The target is limonene-1,2-epoxide hydrolase from Nocardia seriolae, and the binder is a nanobody.

Target sequence: MSTTPETRTVIENYIRAMLARFDTTAPITQEVHGVLADGDRAVAEWTTRATTAAGEEYVNDVVITFRVTGGRIAEAREHFDTAYAARLLFNAG

Starting nanobody, the first parent sequence: QVQLQESGGGLVQAGGSLRLSCAASGYTLSIALIGWYRQAPGKEREFVAAISYGGNAHYADSVKGRFTISRDNAKNTVYLQMNSLKPEDTAVYYCAAVSMGHLHLPYWGQGTQVTVSS

Predicted starting complex, target first:
Amino acid sequence: MSTTPETRTVIENYIRAMLARFDTTAPITQEVHGVLADGDRAVAEWTTRATTAAGEEYVNDVVITFRVTGGRIAEAREHFDTAYAARLLFNAG
Amino acid sequence: QVQLQESGGGLVQAGGSLRLSCAASGYTLSIALIGWYRQAPGKEREFVAAISYGGNAHYADSVKGRFTISRDNAKNTVYLQMNSLKPEDTAVYYCAAVSMGHLHLPYWGQGTQVTVSS
Repeated sequence: MSTTPETRTVIENYIRAMLARFDTTAPITQEVHGVLADGDRAVAEWTTRATTAAGEEYVNDVVITFRVTGGRIAEAREHFDTAYAARLLFNAG
Repeated sequence: QVQLQESGGGLVQAGGSLRLSCAASGYTLSIALIGWYRQAPGKEREFVAAISYGGNAHYADSVKGRFTISRDNAKNTVYLQMNSLKPEDTAVYYCAAVSMGHLHLPYWGQGTQVTVSS
């Protein structure tokens, strides 16, 4: 079972790598609000902002829950307003 | 990085059925929003259906009542059951997902051809 400091480090490294990738593309921003870790579980929260191809502002709050085993992310589940994302990103009406 | 692999396309007569599959790999376990688009020759890509992790489904008006989207979260696989197929459903069908690994924007698979003959 991963300790809280080990879990936090794994998730912080994941976030850093993800953010570095965003810095090389179109004007999309991620505002990280924090990471909470307890034992082998963690939660990260941030806000994604982008402009759609139609010129509309897209803003979504994102939470990912994690479980860390052996220094690796064993489980992850992304949560955000999927109806809103479907409407703006998939044109689901 | 998430990889999406479509399968299940083919040739079918009007009124027939097909089931498409989209297997997601490269992320551990779950994708919050995943769905299907289609593109017919000479036309713009159009939305078909999408489903959340919890099973909340959305459909284009043109397929409501005929198509059903579902997912098996244990397999990271999404299905599109297509019934009462019409020649107008002929297109390449693409699996698509919204993922943080792809900048929180739609990410597309390679596509699978569906051809509905009259």

Every structure and every change in binding described here comes from a structure prediction model's own confidence in the interface, and nothing was measured in a lab. Residues are numbered sequentially along each chain, not by an antibody scheme.

The first variant carries three edits, Y27W/S30P/L105I. In the parent sequence, Y27 in CDR1 sits near the target's Y14 without real contact. S30, also in CDR1, uses its side chain to hydrogen-bond to the backbone of the target's A76 and lies against R77. L105 in CDR3 packs against the target's I28. The Y27W/S30P/L105I variant is predicted to bind far less strongly, so the parent sequence stays. The model no longer settles on a placement for the binder, which leaves no new contacts to read. One likely contributor is S30P, since proline has no hydroxyl to replace serine's hydrogen bond, but the three edits came together and none can be blamed alone.

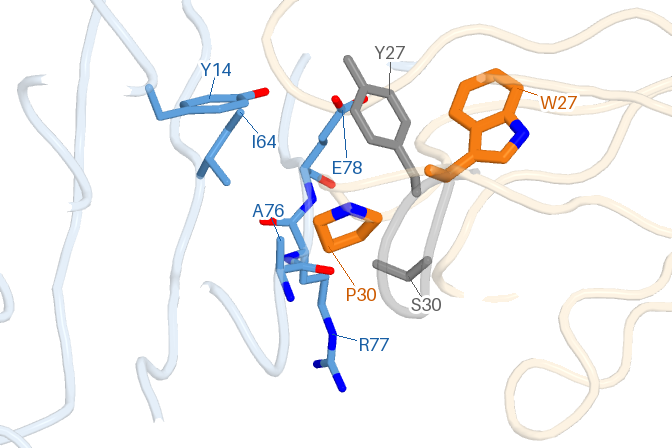
Y27W and S30P near Y14, A76, R77 and E78 of the target, with the old side chains in gray, the new ones in orange and the target's residues in blue. Dashes in these pictures mark polar contacts in a single prediction; the text goes by what most predictions agree on, which may be fewer bonds.

The next variant has a single edit, H58W, in CDR2. The parent sequence's H58 packs only against A83, on one of the target's helices. With H58W in place, binding is predicted to rise, and the edit is carried forward. W58 still covers A83 and now reaches T82, A86 and A92 as well. The probable reason is size and greasiness: a broad aromatic side chain can cover several small alanines that histidine leaves exposed.

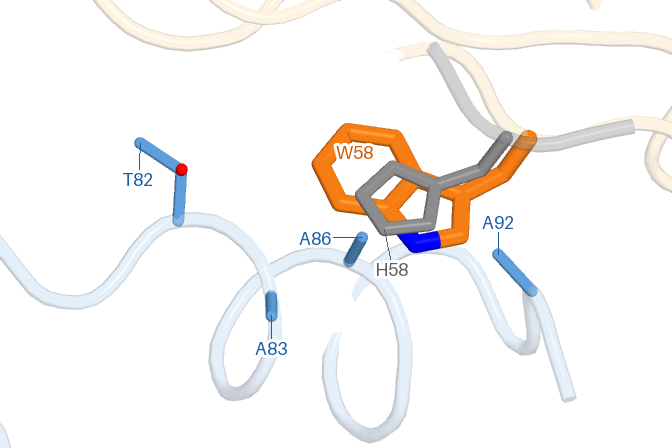
H58W beside T82, A83, A86 and A92 of the target.

L33F is also a lone edit, this time in CDR1. L33 sits in the middle of a greasy patch on the target, touching F80, T82, A85, A86 and F90. The interaction made by the L33F variant is predicted to lose a great deal of strength against the parent sequence, which is kept. F33 itself holds every one of those contacts and adds L89. The losses are next door: L29 leaves E78, S30 drops a backbone-to-backbone hydrogen bond with A76, and Y37's side chain lets go of the backbone of L89. Perhaps the larger ring fits here only by disturbing its neighbors.

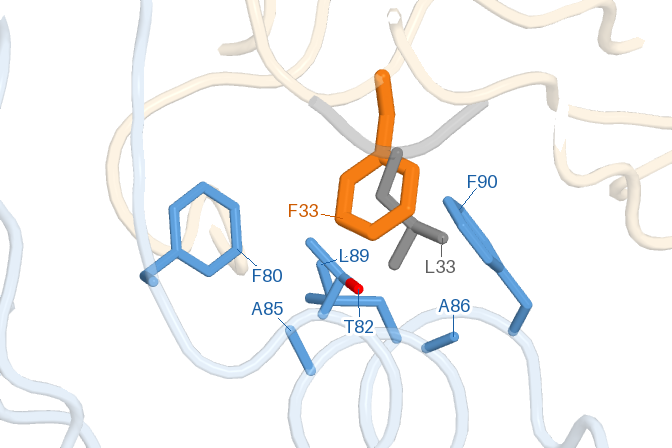
L33F among F80, T82, A85, A86, L89 and F90 of the target.

H102P/P106L changes two CDR3 positions. H102 lies near the target's R21 without firm contact, while P106 packs against L89. Introduced into the binder, H102P/P106L gives an affinity that is predicted to be conserved, which is not enough to replace the parent sequence. P102 now sits close to Y14, again loosely, and L106 packs on F90 instead of L89. Nearby, M100 gains a backbone hydrogen bond to Q30 and contacts with Y58 and V62 but loses I64, and A32 leaves E78. One greasy contact at position 106 has been traded for another, which may be why little changes.

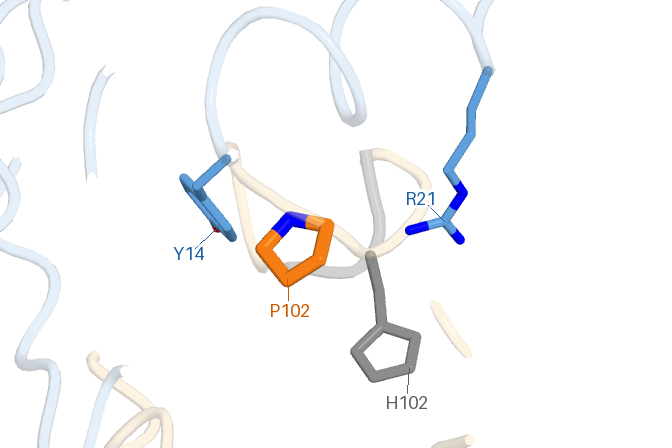
H102P near Y14 and R21 of the target, with the old binder laid onto the new pose.

Three edits come next, N56S/V98A/M100P. N56 in CDR2 has no steady contact with the target. V98 in CDR3 packs on F80, L89 and F90. M100, also in CDR3, covers M18, Q30, W46, I64 and E78, and its backbone hydrogen-bonds to E78. The N56S/V98A/M100P variant is predicted to bind more strongly, and it becomes the parent sequence. The whole pose shifts. A98 keeps only F90, while P100 moves to A50, Y58 and L89. Y27 gains I73, A74 and A76, but L29 leaves E78 and Y37 loses its side-chain hydrogen bonds to the backbones of L89 and F90. Smaller side chains in CDR3 may let the loop settle differently, though nothing here separates the three edits.

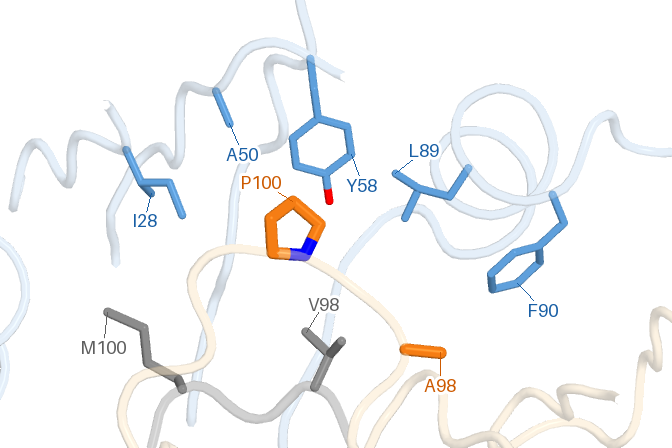
V98A and M100P with I28, A50, Y58, L89 and F90 of the target, the old binder laid onto the new pose.

I31T/W58Y/H104N/P106L spans all three loops. In the parent sequence, I31 and H104 both hover near the target's E78. W58 packs on A86, F90 and A92, and P106 now rests on R21. With these four edits in place, binding is predicted to fall, so none is carried forward. T31 stays near E78 and N104 drifts toward I28. Y58 touches A83 and A86 but gives up F90 and A92, while L106 gains L89 and F90. After another shift in pose, F47 reaches A92, S99 hydrogen-bonds to E78 and P100 packs on V62. Tyrosine's smaller aromatic surface is a plausible weakness, but it was not tested alone.

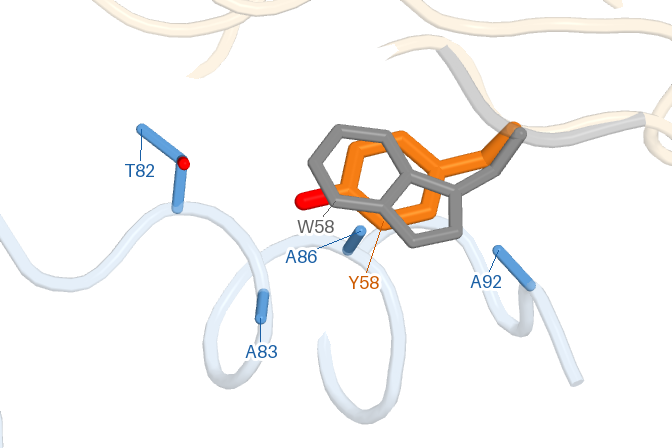
W58Y beside T82, A83, A86 and A92 of the target, with the old binder laid onto the new pose.

G101A stands by itself in CDR3, where the backbone of G101 hydrogen-bonds to the target's Q30. The interaction made by the G101A variant is predicted to lose much of its strength against the parent sequence, and G101 is retained. Yet A101 keeps the bond to Q30 and adds packing on M18. The pose moves again, with Y37's side chain bonding to the backbone of L89, W58 touching A83 and P100 touching V62. Every listed change is a gain, so the contacts do not explain this large predicted loss.

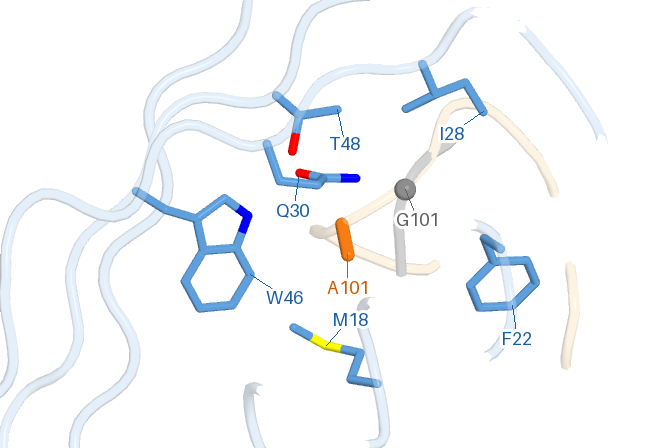
G101A near M18, Q30, W46 and T48 of the target.

S30Q/A32N edits two CDR1 residues that run along the target's A76 to F80 stretch. S30 now pairs backbone to backbone with A76 and E78 and packs on R77. A32 makes a backbone hydrogen bond to E78 and packs on E78 and F80. Introduced into the binder, S30Q/A32N gives an affinity that is predicted to be compromised, and both edits are dropped. N32 keeps its old contacts and adds a side-chain hydrogen bond to the backbone of E78. Q30 holds only A76. The pose shifts, with Y27 losing I73, A74 and A76 while F47 and W58 gain contacts around T82, A83 and A92. The longer side chain at position 30 may not sit well so close to the target.

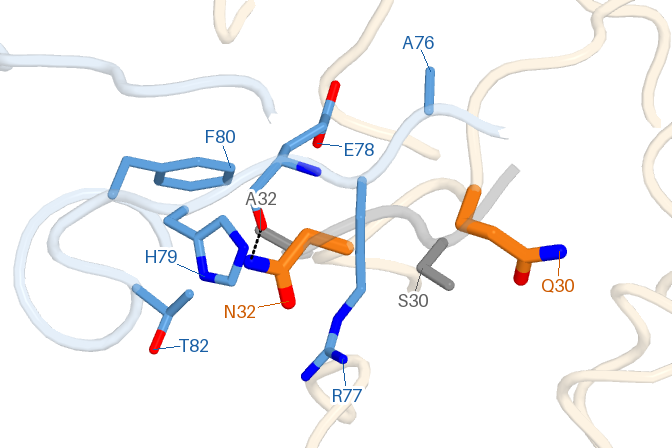
S30Q and A32N along A76, R77, E78 and F80 of the target.

W58Y/P100G/H104N/P106L puts three familiar edits together with a new one at position 100. As before, W58 packs on A86, F90 and A92, H104 sits near E78 and P106 rests on R21. P100 packs on A50, Y58 and L89. This variant is predicted to bind less strongly, and the parent sequence is unchanged. Y58 keeps A86 and A92 but not F90, L106 turns to L89 and F90, and N104 lies near I28. G100 makes backbone hydrogen bonds to W46 and T48, but without a side chain it cannot replace proline's packing. Elsewhere in the shifted pose, Y37 regains its bonds to the backbones of L89 and F90 and F47 reaches A92, while Y27 loses A74 and A32 its backbone bond to E78. The earlier variant with the other three edits was also predicted to weaken, so P100G cannot be singled out.

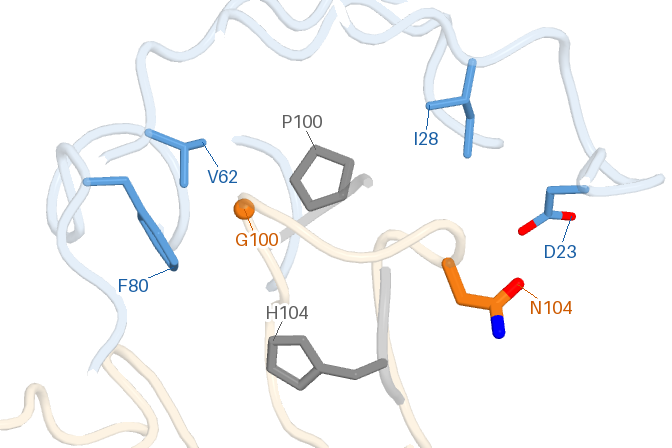
P100G and H104N near D23, I28, V62 and F80 of the target, with the old binder laid onto the new pose.

G101A/P106V brings back the alanine at 101, now paired with a change at 106. G101's backbone bonds to Q30, and P106 packs on R21. With G101A/P106V in place, binding is predicted to rise, and both edits join the parent sequence. A101 loses the bond to Q30 but packs on M18 and W46. V106 leaves the charged R21 for L89 and F90. In the shifted pose, L29 also returns to E78, Y37 bonds to the backbone of F90 and F47 touches A92. Because G101A alone was predicted to do much harm, P106V appears to make the difference in this pair, perhaps because valine's greasy side chain suits L89 and F90.

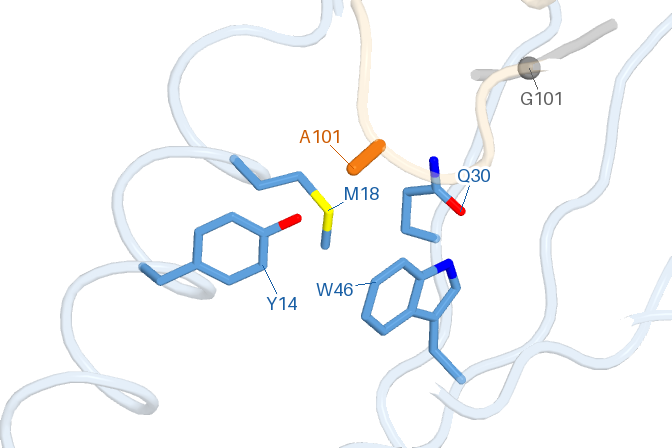
G101A near Y14, M18, Q30 and W46 of the target, with the old binder laid onto the new pose.

I31N/S52N/A101T adds polar groups at three positions. I31 still only hovers near E78, S52 in CDR2 packs on T82, and A101 packs on M18 and W46. The interaction made by the I31N/S52N/A101T variant is predicted to keep the strength of the parent sequence, which therefore stays in place. N31 remains loosely near E78. N52 adds a hydrogen bond to T82, T101 adds a backbone hydrogen bond to R21, and S99 bonds to E78, while A98 loses F80. Polar gains like these may bring little if the same groups could otherwise bond to water.

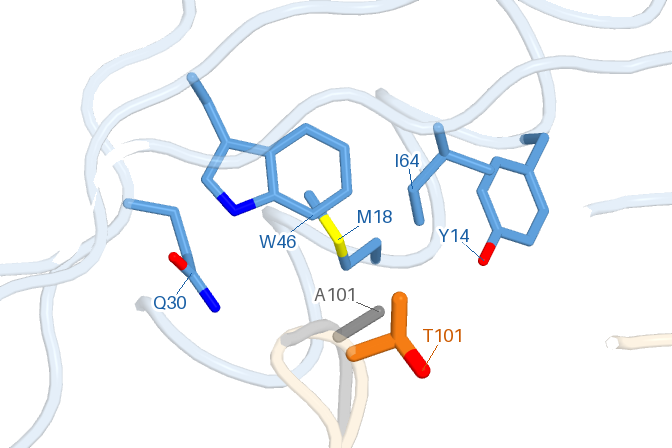
A101T near M18, Q30, W46 and I64 of the target.

T28Y/I34M/L103P/H104N takes in two CDR1 and two CDR3 positions. T28 pairs backbone to backbone with A74 and A76 and packs on E75. I34 lies near F90, L103 packs on R21 and F22, and H104 no longer has a steady contact. Introduced into the binder, T28Y/I34M/L103P/H104N gives an affinity that is predicted to be improved, and all four edits are carried forward. Y28 keeps only the A76 pairing, P103 keeps R21 but not F22, and M34 and N104 behave as the old residues did. Around them, F47 gains N91, A96 gains F90, and L105 swaps A50 for T48, while A101 leaves M18. These gains and losses roughly balance, so the contacts do not clearly explain the improvement or say which edit matters.

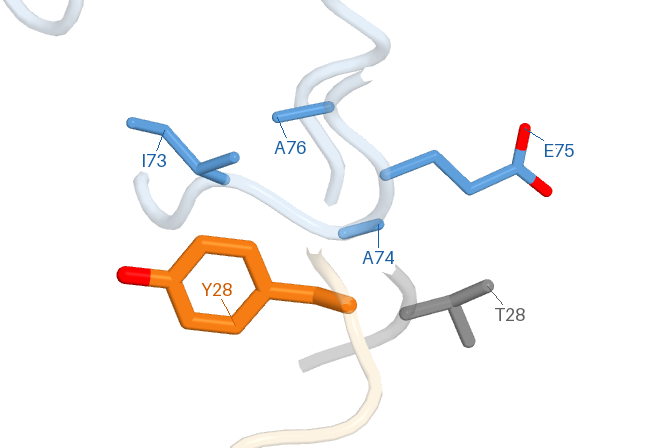
T28Y beside I73, A74, E75 and A76 of the target.

S30N/I31M/A98L/S99P also joins CDR1 and CDR3. S30 pairs with the backbones of A76 and E78 and packs on R77, I31 and S99 sit near E78, and A98 packs on F80 and F90. The S30N/I31M/A98L/S99P variant is predicted to bind far less strongly, and the parent sequence is kept. N30 retains only the A76 pairing, and M31 is still loosely near E78. L98 reaches L89 and F90 but loses F80, and P99 moves near F22. H102 gains F22 and I28, yet Y37 loses its bond to the backbone of F90 and F47 loses N91 and A92. The extra bulk at 98 may push the neighboring framework residues away, although four edits are mixed here.

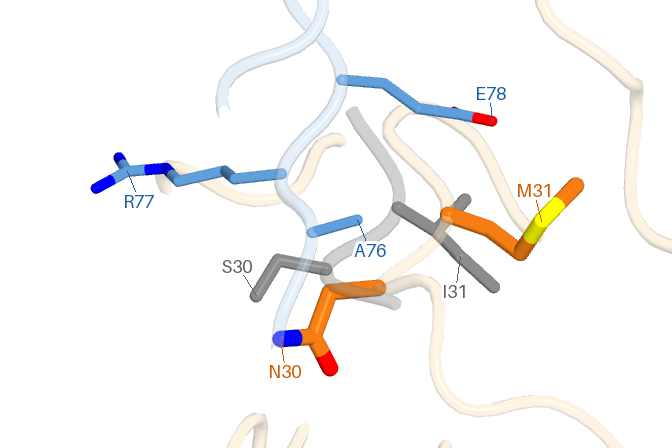
S30N and I31M beside A76, R77 and E78 of the target.

L29G/L33D/S52T/A101N changes four contact residues. L29 packs on A76 and E78, L33 on F80, T82, A85, A86 and F90, S52 on T82, and A101 on W46. With these edits in place, binding is predicted to fall sharply, so all four are discarded. The model finds no placement it trusts, and so offers no new contacts. L33D is a natural suspect, since it would set a negative charge against a largely greasy patch, but the variant does not isolate it.

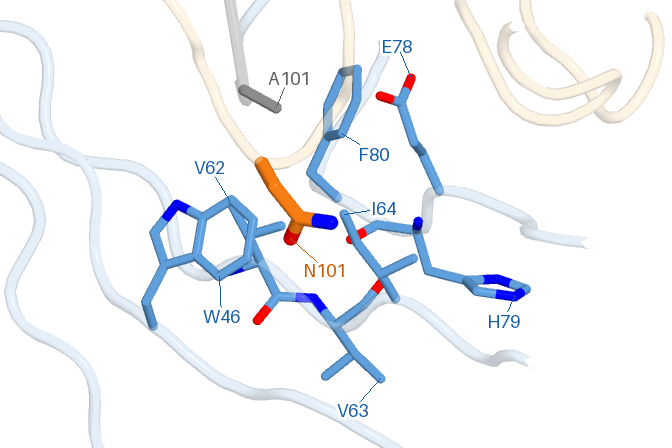
A101N near W46, V62, I64, E78 and F80 of the target, laid onto the earlier design's pose.

L33M/W58I/A97M swaps greasy residues for other greasy residues. L33 has the contacts just described, W58 packs on A83, A86 and A92, and A97 in CDR3 lies close to F90 without firm contact. The interaction made by the L33M/W58I/A97M variant is predicted to lose a great deal of strength against the parent sequence, which remains. Once more the binder has no dependable placement. Isoleucine lacks tryptophan's broad aromatic surface, which may contribute, but the three edits cannot be told apart.

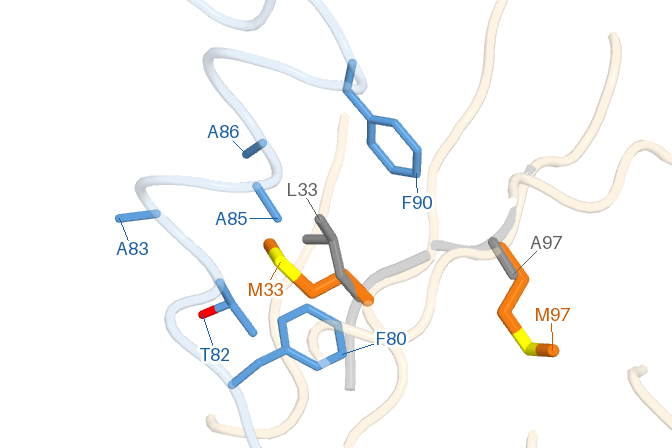
L33M and A97M near F80, T82, A85, A86 and F90 of the target, laid onto the earlier design's pose.

A57T is a single edit in CDR2, at a position with no steady contact with the target. Introduced into the binder, A57T gives an affinity that is predicted to be conserved, so the parent sequence is not replaced. T57 makes no steady contact either. A small change away from the interface would be expected to matter little.

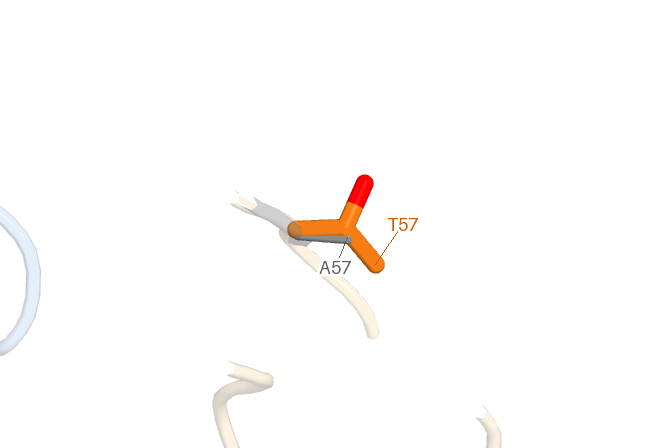
A57T in CDR2, with no target residue close enough to be drawn.

The overall best is therefore the parent sequence that took in T28Y/I34M/L103P/H104N, and it is predicted to bind far more strongly than the starting nanobody.

Final nanobody: QVQLQESGGGLVQAGGSLRLSCAASGYYLSIALMGWYRQAPGKEREFVAAISYGGSAWYADSVKGRFTISRDNAKNTVYLQMNSLKPEDTAVYYCAAASPAHPNLVYWGQGTQVTVSS

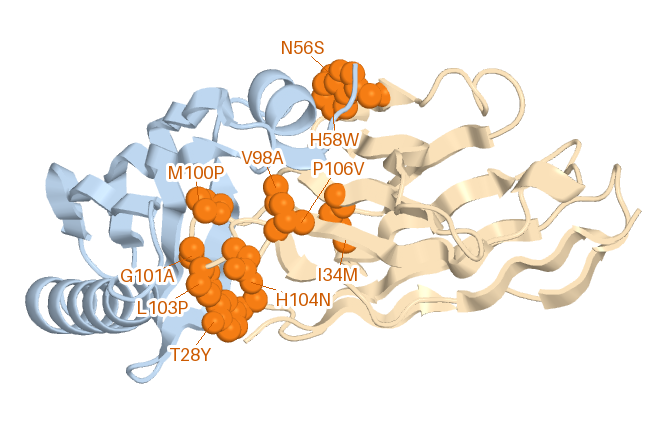
The whole final complex, with the target in pale blue, the binder in pale orange and the side chains that differ from the start as orange spheres.

What the predictions favor on this target is a greasy, closely fitted binder surface around F90 and its neighbors. Position 33 wants leucine: phenylalanine alone was predicted to cost a great deal, and methionine and aspartate appeared only in variants predicted to do far worse. Position 58 wants tryptophan over the small alanines; histidine was predicted to be weaker, and tyrosine and isoleucine came only in losing combinations. Y37 and F47 were never edited, but they support the same patch, Y37 through side-chain hydrogen bonds to the backbones of L89 and F90.

Along A76 to E78, CDR1 pairs largely through its backbone. Serine at 30 is the safer choice, since proline, glutamine and asparagine all came in losing variants, though never alone.

In CDR3, small or compact residues seem to suit positions 98, 100 and 101, namely alanine, proline and alanine. That lesson is less certain, because the changes at 98 and 100 arrived together and alanine at 101 was favorable only alongside valine at 106. Valine there looks better supported than leucine, which never brought a gain. The things to avoid are charge or added bulk at 33, a smaller side chain at 58, and judging an edit by its number of contacts alone.